A glutamate sits in a loop just past the end of a helix, with aromatic side chains on one side and an isoleucine and two prolines on the other. It marks the site addressed here on a sulfurtransferase from Gammaproteobacteria, and the binder is a helical minibinder of 68 residues. All complexes described are models, and the binding outcomes are predictions drawn from them, not measurements.

Target sequence: MTAMHIAGREVHFNKHGLLASFNDWDNDVAEALAAEQGLALNDCHWAVIHFLREYYAFHEIPPSPKVIIRAIGHQVSPHLPCTRKNLQSLFPMGGCKQACRLAGLPEFYCHSC

Starting binder: SLYRKIMRKYQRAYDKLAAKGHPEPAAIARRAMKRLRKLKKMGLSRQELEDYDEQADFIVRELERLAQ

A model of the two together, with the target as the first chain:
């Protein structure tokens, strides 16, 4: 349906505005989508986004918020704790659903944390 | 077993959604079952099964809400 020009290449989205192919994602796609929503990505955002992609690539089912927090909290960040409450603050346009959209995952598989 | 419990959750959701004429949400439930069956053959830890059980409750709820 729609294509965007991101970082020198054409990136395709389906009729629901979701990334057309899971493997057509990179960090520049995430940055472009976040910028459209007025969101600046920090280290906690990236930790969540990359974890979502790695988990989904292997399990083919998105992780629950408990799994996300367990994985990220184990990688201790001295600046901001990546907690369940903090996830909603990090992704103000739908919480974990926003994170999944930025990560190029199917929206229906992600919690509304 | 926990695996069979999870599969029953998806099967019941599939049957209900298909019977009500919601093929897209029903297909999502069926794909979830297919992928979990594949993962089971590759080996799943108890931790992974517990995580999948929690996620299945959420996914089924969201699929049924979407069909409303």
């Amino acid at each position: 349906m729609t294509a965007m020009h991101i970082a020198g290449r054409e990136v395709h989205f389906n009729k629901h505005g979701l990334l057309a192919s899971f493997n057509d994602w990179d960090n520049d796609v995430a940055e472009a989508l976040a910028a459209e929503q007025g969101l600046a990505l920090n280290d906690c955002h990236w930790a969540v986004i990359h974890f979502l992609r790695e988990y989904y690539a292997f399990h083919e089912i998105p992780p629950s918020p408990k799994v996300i927090i367990r994985a990220i909290g184990h990688q201790v960040s001295p600046h901001l704790p990546c907690t369940r409450k903090n996830l909603q603050s990090l992704f103000p346009m739908g919480g974990c659903k926003q994170a999944c959209r930025l990560a190029g995952l199917p929206e229906f598989y992600c919690h509304s944390c | 077993s926990l695996y069979r419990k999870i599969m029953r959750k998806y099967q019941r959701a599939y049957d209900k959604l298909a019977a009500k004429g919601h093929p897209e949400p029903a297909a999502i439930a069926r794909r979830a079952m297919k992928r979990l069956r594949k993962l089971k053959k590759m080996g799943l830890s108890r931790q992974e099964l517990e995580d999948y059980d929690e996620q299945a409750d959420f996914i089924v709820r969201e699929l049924e809400r979407l069909a409303q």

The binder meets the target with its second and third helices. Helix 2 faces the target's His59, Glu60, Phe108 and Tyr109, while helix 3 runs from the target's Arg70 to its C-terminal loop. Every edit is to the binder, and each mutant is compared with the template, the best design up to that point.

The first mutant is Phe58Met, in helix 3, where the binder's ring rests against the target's Tyr109, Cys110 and His111. Predicted affinity increases, and this becomes the template. The binder shifts, and the methionine lies against the target's Ser64, Pro65 and Cys113. Binder Gln55 trades its hydrogen bond to the target's His111 for one to the backbone of Ser64, while binder Arg35 and Leu39 reach the target's own Phe58. A flexible, unbranched side chain probably lets the helices settle where the ring does not.

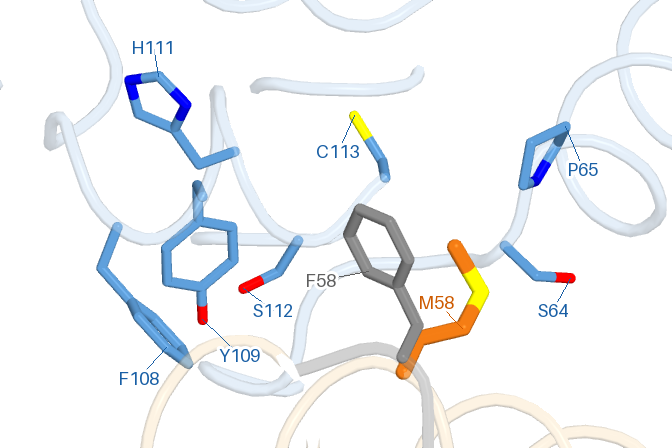
Phe58Met near the target's Ser64, Pro65, Tyr109, His111 and Cys113, with the old side chain gray, the new one orange and target residues blue. Throughout, dashed lines are the polar contacts of just the one model drawn; the description keeps to bonds found in a majority of the models.

Met58Tyr replaces that methionine, which touches the target's Ser64, Pro65 and Cys113. The calculation strongly disfavors it, and methionine stays. The tyrosine lies against the target's His111 and Ser112 and hydrogen bonds to their backbone, but binder Gln55 loses its hold on Ser64. Both aromatic residues tried here sit against the C-terminal loop, which suggests that a ring fits poorly beside the target's Ser64 and Pro65.

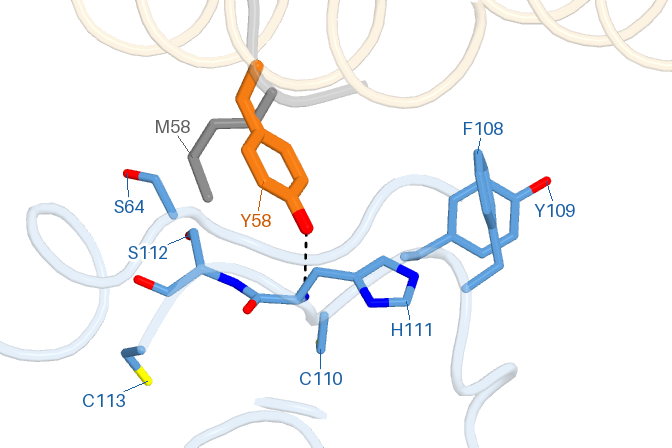
Met58Tyr with the target's Ser64, His111, Ser112 and Cys113.

Ala32Ile and Glu54Asp come together. The alanine, in helix 2, only grazes the target's Ile61, and the glutamate, in helix 3, forms a salt bridge with the target's Lys66. Predicted affinity increases greatly, and both edits enter the template. The isoleucine packs against Ile61, whereas the shorter aspartate hardly reaches Lys66. Helix 2 also engages more widely: binder Glu24 hydrogen bonds to the target's His16, Ile28 meets Tyr109, and Arg31 bonds to the backbone of Glu60. Better hydrophobic packing is a plausible cause, though neither edit is tested alone.

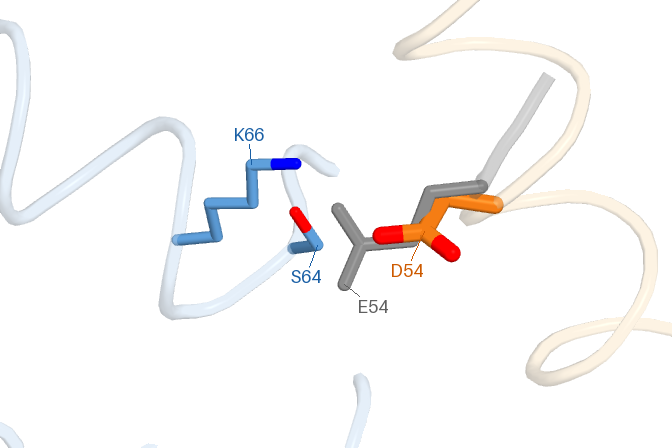
Glu54Asp with the target's Ser64 and Lys66.

The next mutant pairs Arg35Lys with Gln55Arg. Binder Arg35, in helix 2, forms a salt bridge with the target's Glu60 and a hydrogen bond to the backbone of its Phe58. Binder Gln55 lies along the target's Pro63 and Ser64, bonding to Tyr55 and the Ser64 backbone. The pair is predicted to be very harmful and is dropped. Lysine keeps the backbone bond but not the salt bridge, and the new arginine bonds instead to the backbone of the target's Pro62 and Ser112. Binder Glu24, Ile28 and Arg31 lose their recently gained contacts. Either edit could be responsible.

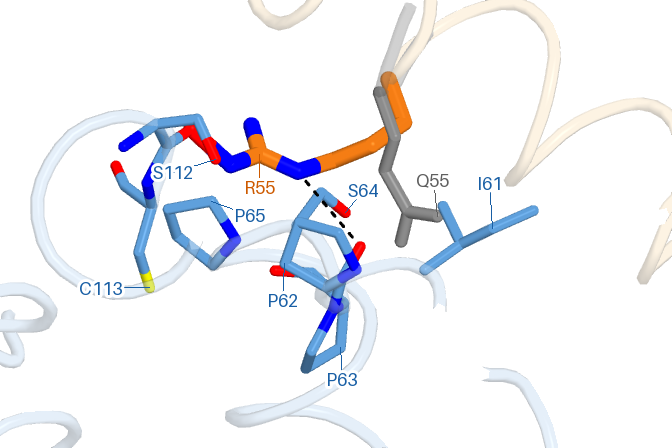
Gln55Arg with the target's Pro62, Pro63, Ser64 and Ser112.

Asp54Pro and Arg65Ile both fall in helix 3, where the aspartate is at the edge of contact with the target's Lys66 and the arginine sits near the like-charged Lys97. Predicted affinity decreases sharply, so the template stands. The modeling finds no reliable placement for this binder. Proline lacks the amide hydrogen that a helix needs and is the likelier culprit, masking any benefit from removing the charge clash.

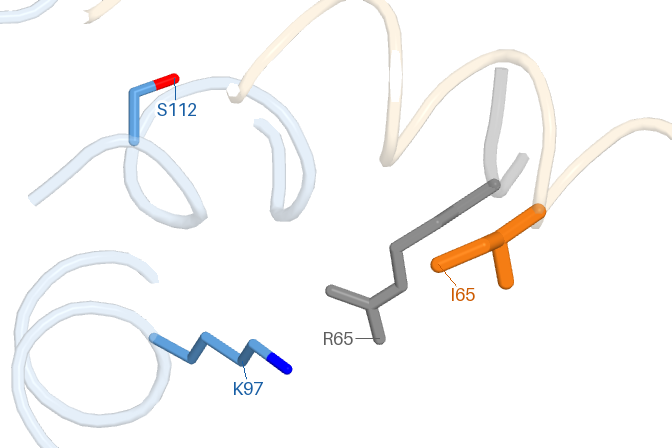
Arg65Ile with the target's Lys97 and Ser112.

Asp51Ala is combined with Ile59Met, also in helix 3. The aspartate touches the target's Val67 and pairs with its Arg70, and the isoleucine packs against the target's Pro62 and Tyr109. This mutant is heavily disfavored by the calculation and is set aside. Its position on the target is too uncertain to read contacts from. Alanine cannot form the salt bridge, and methionine changes the shape of a hydrophobic contact, but their shares cannot be separated.

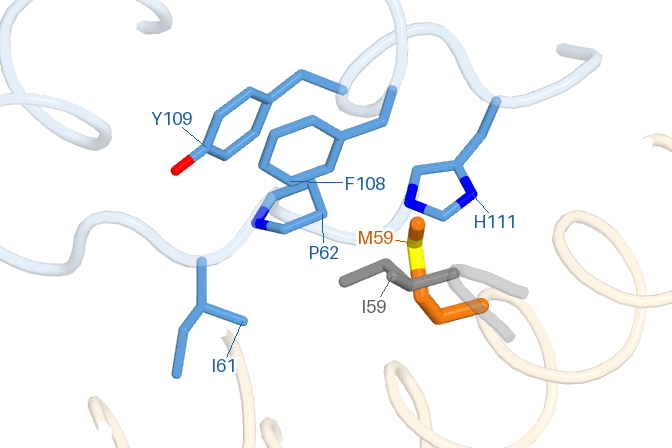
Ile59Met with the target's Pro62 and Tyr109.

Gln47Lys alters a residue near the start of helix 3 that leans on the target's Arg70. Predicted affinity decreases, and the template keeps glutamine. The lysine puts a positive charge beside Arg70, so repulsion is the natural inference. Farther away, binder Arg31 loses its hydrogen bonds to the target's Glu60 and Tyr109.

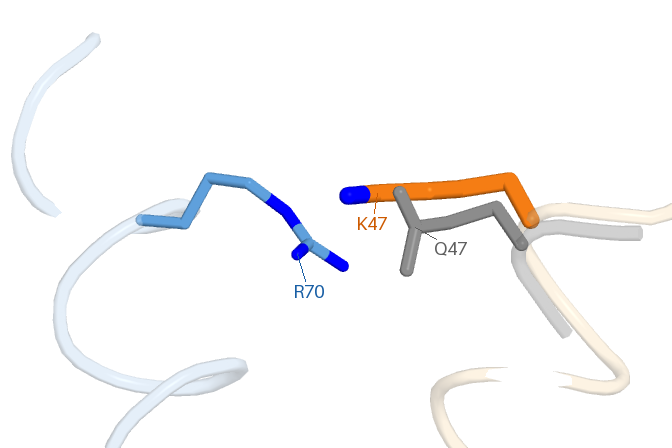
Gln47Lys with the target's Arg70.

In helix 2, Leu39Ile changes a side chain that rests on the target's Phe58. The edit is predicted to be harmless but offers no clear gain, so leucine is retained. Isoleucine still covers that ring and also touches the target's His59, while small gains and losses elsewhere appear to cancel. This position seems to accept either branched hydrophobic shape.

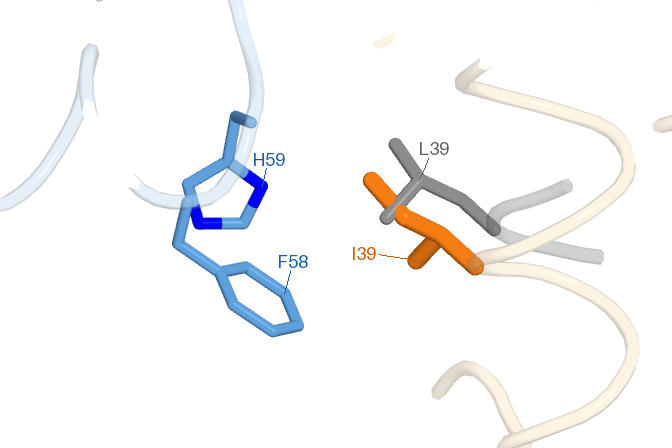
Leu39Ile with the target's Phe58 and His59.

Arg31Glu reverses a charge in helix 2. The arginine forms a salt bridge with the target's Glu107 and hydrogen bonds to its Tyr109 and the backbone of Glu60. The calculation disfavors the edit, and it is not kept. The glutamate finds no lasting partner, and binder Glu24, Ile28 and Glu62 lose contacts too. A pocket bordered by two target glutamates probably suits a positive hydrogen bond donor much better than another acid.

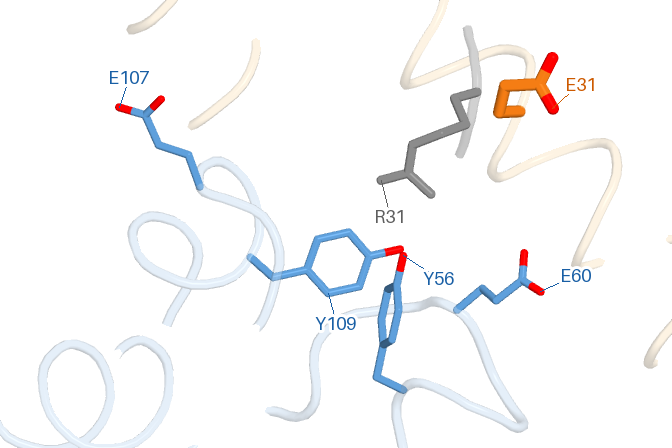
Arg31Glu with the target's Glu60, Glu107 and Tyr109.

Ile28Lys and Leu39Met change two hydrophobic residues of helix 2, which touch the target's Tyr109 and Phe58 respectively. Together they are predicted to be very harmful, and neither is carried forward. The binder moves, the lysine forms a salt bridge with the target's Glu60, and the methionine makes no consistent contact. Binder Arg31 loses its hydrogen bonds as well. The new ion pair apparently cannot make up for leaving both aromatic contacts, though neither edit can be blamed alone.

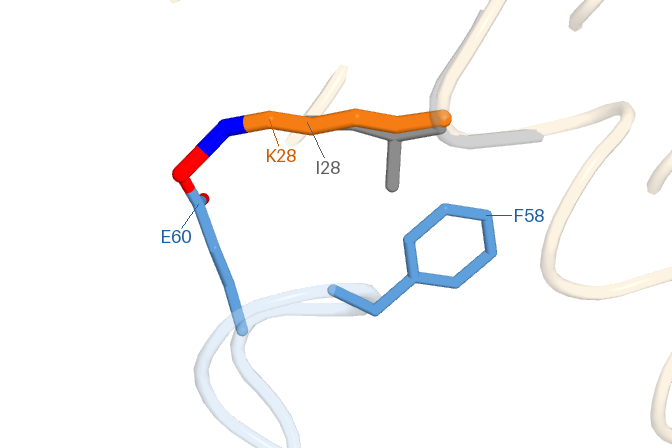
Ile28Lys with the target's Phe58 and Glu60, the old binder laid onto the new pose.

Leu36Trp enlarges a helix 2 residue that packs against the target's Ile61. Predicted affinity decreases, leaving the template unchanged. The tryptophan has no stable contact with the target, and binder Arg31 again loses its bonds to Glu60 and Tyr109. The indole is probably too bulky for the space that leucine fills.

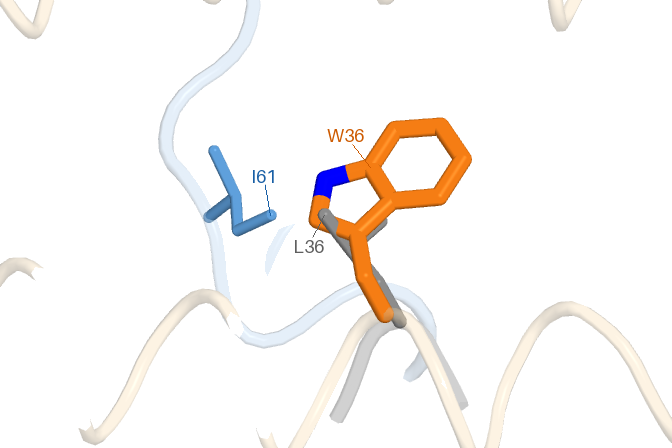
Leu36Trp with the target's Ile61.

Arg35Ile comes with Gln55Ser. The arginine holds the target's Glu60 and the backbone of its Phe58, and the glutamine bonds to the target's Tyr55 and Ser64. The calculation strongly disfavors this mutant, and it is discarded. In a shifted pose, the isoleucine packs against the target's Glu60 and Ile61, and the serine bonds to the backbone of Pro62. Binder Glu24, Ile28 and Arg31 also give up contacts. The shorter side chains seem unable to rebuild the polar network, but their separate effects are unknown.

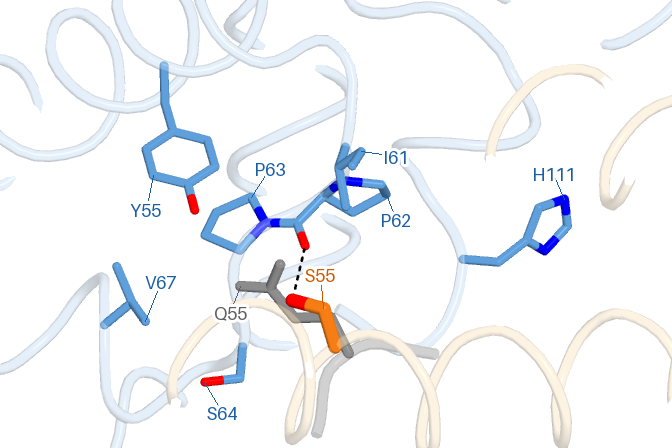
Gln55Ser with the target's Tyr55, Pro62, Pro63 and Ser64.

Arg35Ser and Tyr52Pro replace the binder's salt-bridge partner for the target's Glu60 and a helix 3 tyrosine that stacks against and hydrogen bonds to the target's His59. Predicted affinity decreases steeply, and the template is kept. No dependable complex emerges. Serine has no charge to offer Glu60, and proline both removes the ring and is likely to distort the helix, so either might suffice.

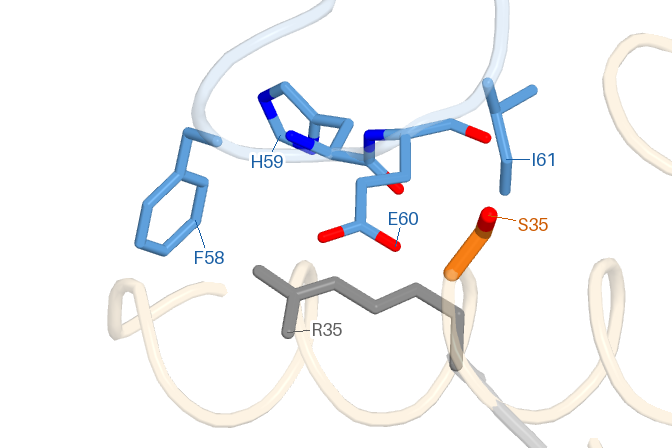
Arg35Ser with the target's Phe58, His59, Glu60 and Ile61, the mutant laid onto the earlier design's pose.

Ile32Met is joined by Arg65Tyr. The isoleucine sits against the target's Ile61, and the arginine is close to the target's Lys97. The combination is predicted to be highly harmful and goes no further. Methionine turns from Ile61 to the target's Tyr109, and the tyrosine makes no regular contact. Binder Arg35 moves its backbone bond from the target's Phe58 to Glu60, where Arg31 loses its own. The pattern fits a role for Ile32 in positioning helix 2, although the tyrosine may contribute.

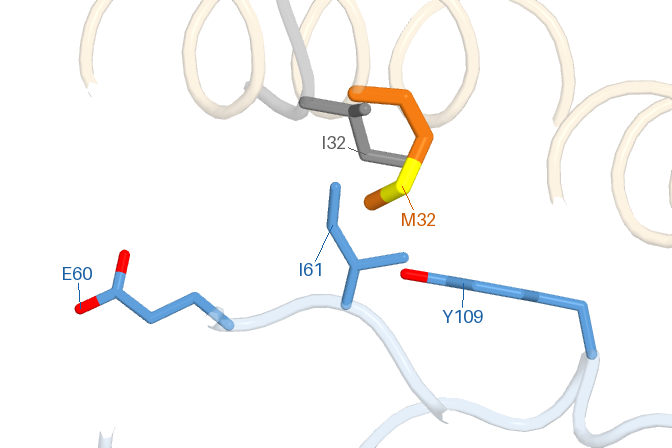
Ile32Met with the target's Glu60, Ile61 and Tyr109.

Arg35Tyr changes only the arginine that spans the target's Glu60 and the backbone of its Phe58. Predicted affinity decreases greatly, so arginine remains. The binder cannot be placed with confidence. Here the loss belongs to position 35 alone. Lysine, isoleucine and serine also lack the salt bridge or cannot form it, which suggests that this site needs the reach, charge and multiple donors of arginine.

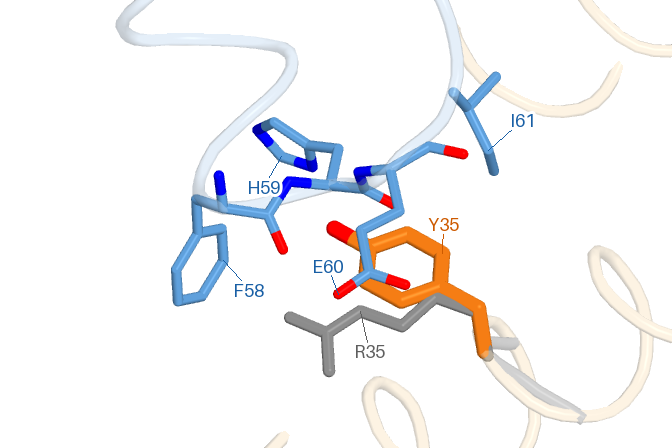
Arg35Tyr with the target's Phe58, His59, Glu60 and Ile61, the mutant laid onto the earlier design's pose.

Asp51Lys reverses the charge of the helix 3 residue that touches the target's Val67 and pairs with Arg70. It is strongly disfavored by the calculation and is not adopted. The model yields no trustworthy binding mode. Lysine would presumably turn attraction to Arg70 into repulsion, and together with the alanine-containing mutant this points to a need for an acid here.

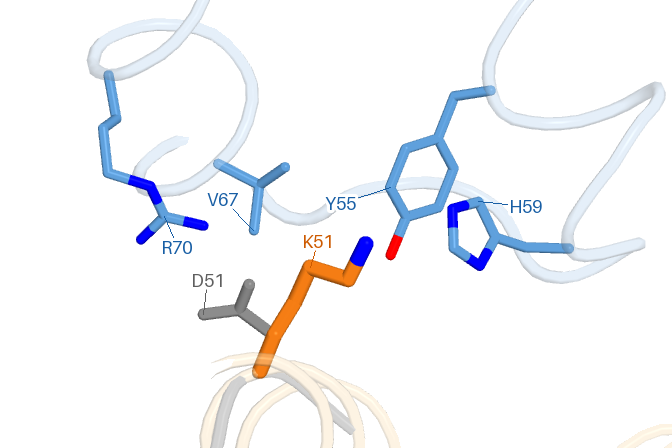
Asp51Lys with the target's Tyr55, His59, Val67 and Arg70, the mutant laid onto the earlier design's pose.

Gln47Met replaces the glutamine that lies against the target's Arg70. Predicted affinity is essentially unchanged, and the template stays. Methionine makes the same contact, and binder Arg31 loses its bond to the target's Tyr109 at no evident cost. Since both neutral side chains serve, the trouble with lysine here is probably its charge.

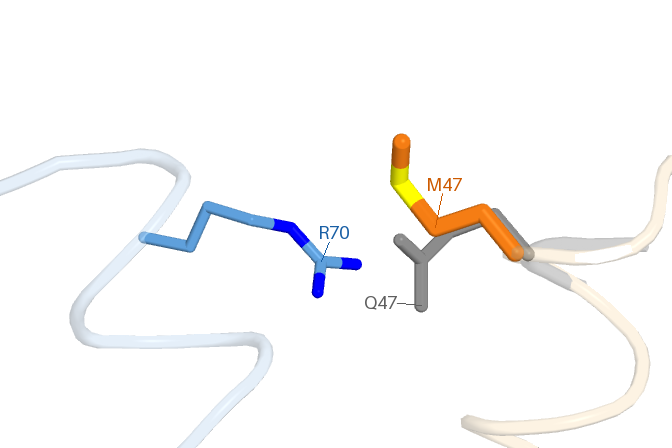
Gln47Met with the target's Arg70.

The best design overall carries Ala32Ile, Glu54Asp and Phe58Met. Its predicted affinity is far higher than that of the starting binder, and its interface is modeled with confidence.

Final binder: SLYRKIMRKYQRAYDKLAAKGHPEPAAIARRIMKRLRKLKKMGLSRQELEDYDDQADMIVRELERLAQ

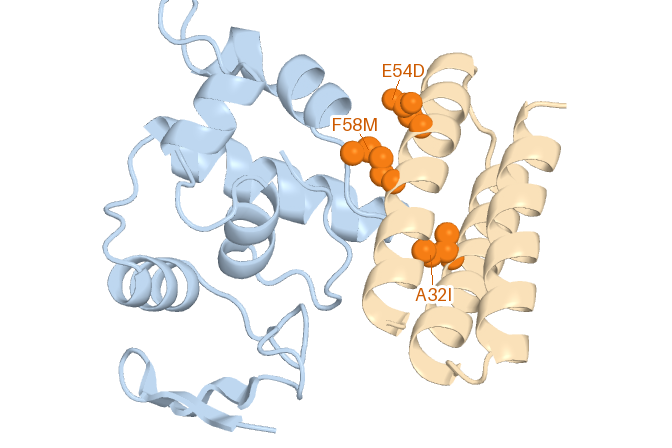
The whole final complex, with the target pale blue, the binder pale orange and the side chains that differ from the start as orange spheres.

Against this target, the predictions favor matched charges around a hydrophobic center. The clearest preferences are arginine at binder position 35 for the target's Glu60, aspartate at 51 for its Arg70, and arginine at 31 for its Glu107. Between them, the target's Ile61 is best served by medium aliphatic side chains, Leu36 and probably Ile32. Binder position 58 favors methionine beside the target's Ser64 and Pro65, position 39 takes leucine or isoleucine against the target's Phe58, and position 47 accepts neutral glutamine or methionine. Binder Ile28, Tyr52, Gln55 and Ile59 are worth keeping, though they are changed only in pairs, and the salt bridge from position 54 to the target's Lys66 appears dispensable.

The calculations argue against positive charge near the target's Arg70, an acid at binder position 31, aromatic rings at 35, 36 or 58, and probably proline within helix 3. They also give little reward for a new hydrogen bond or salt bridge that comes at the expense of the established contacts.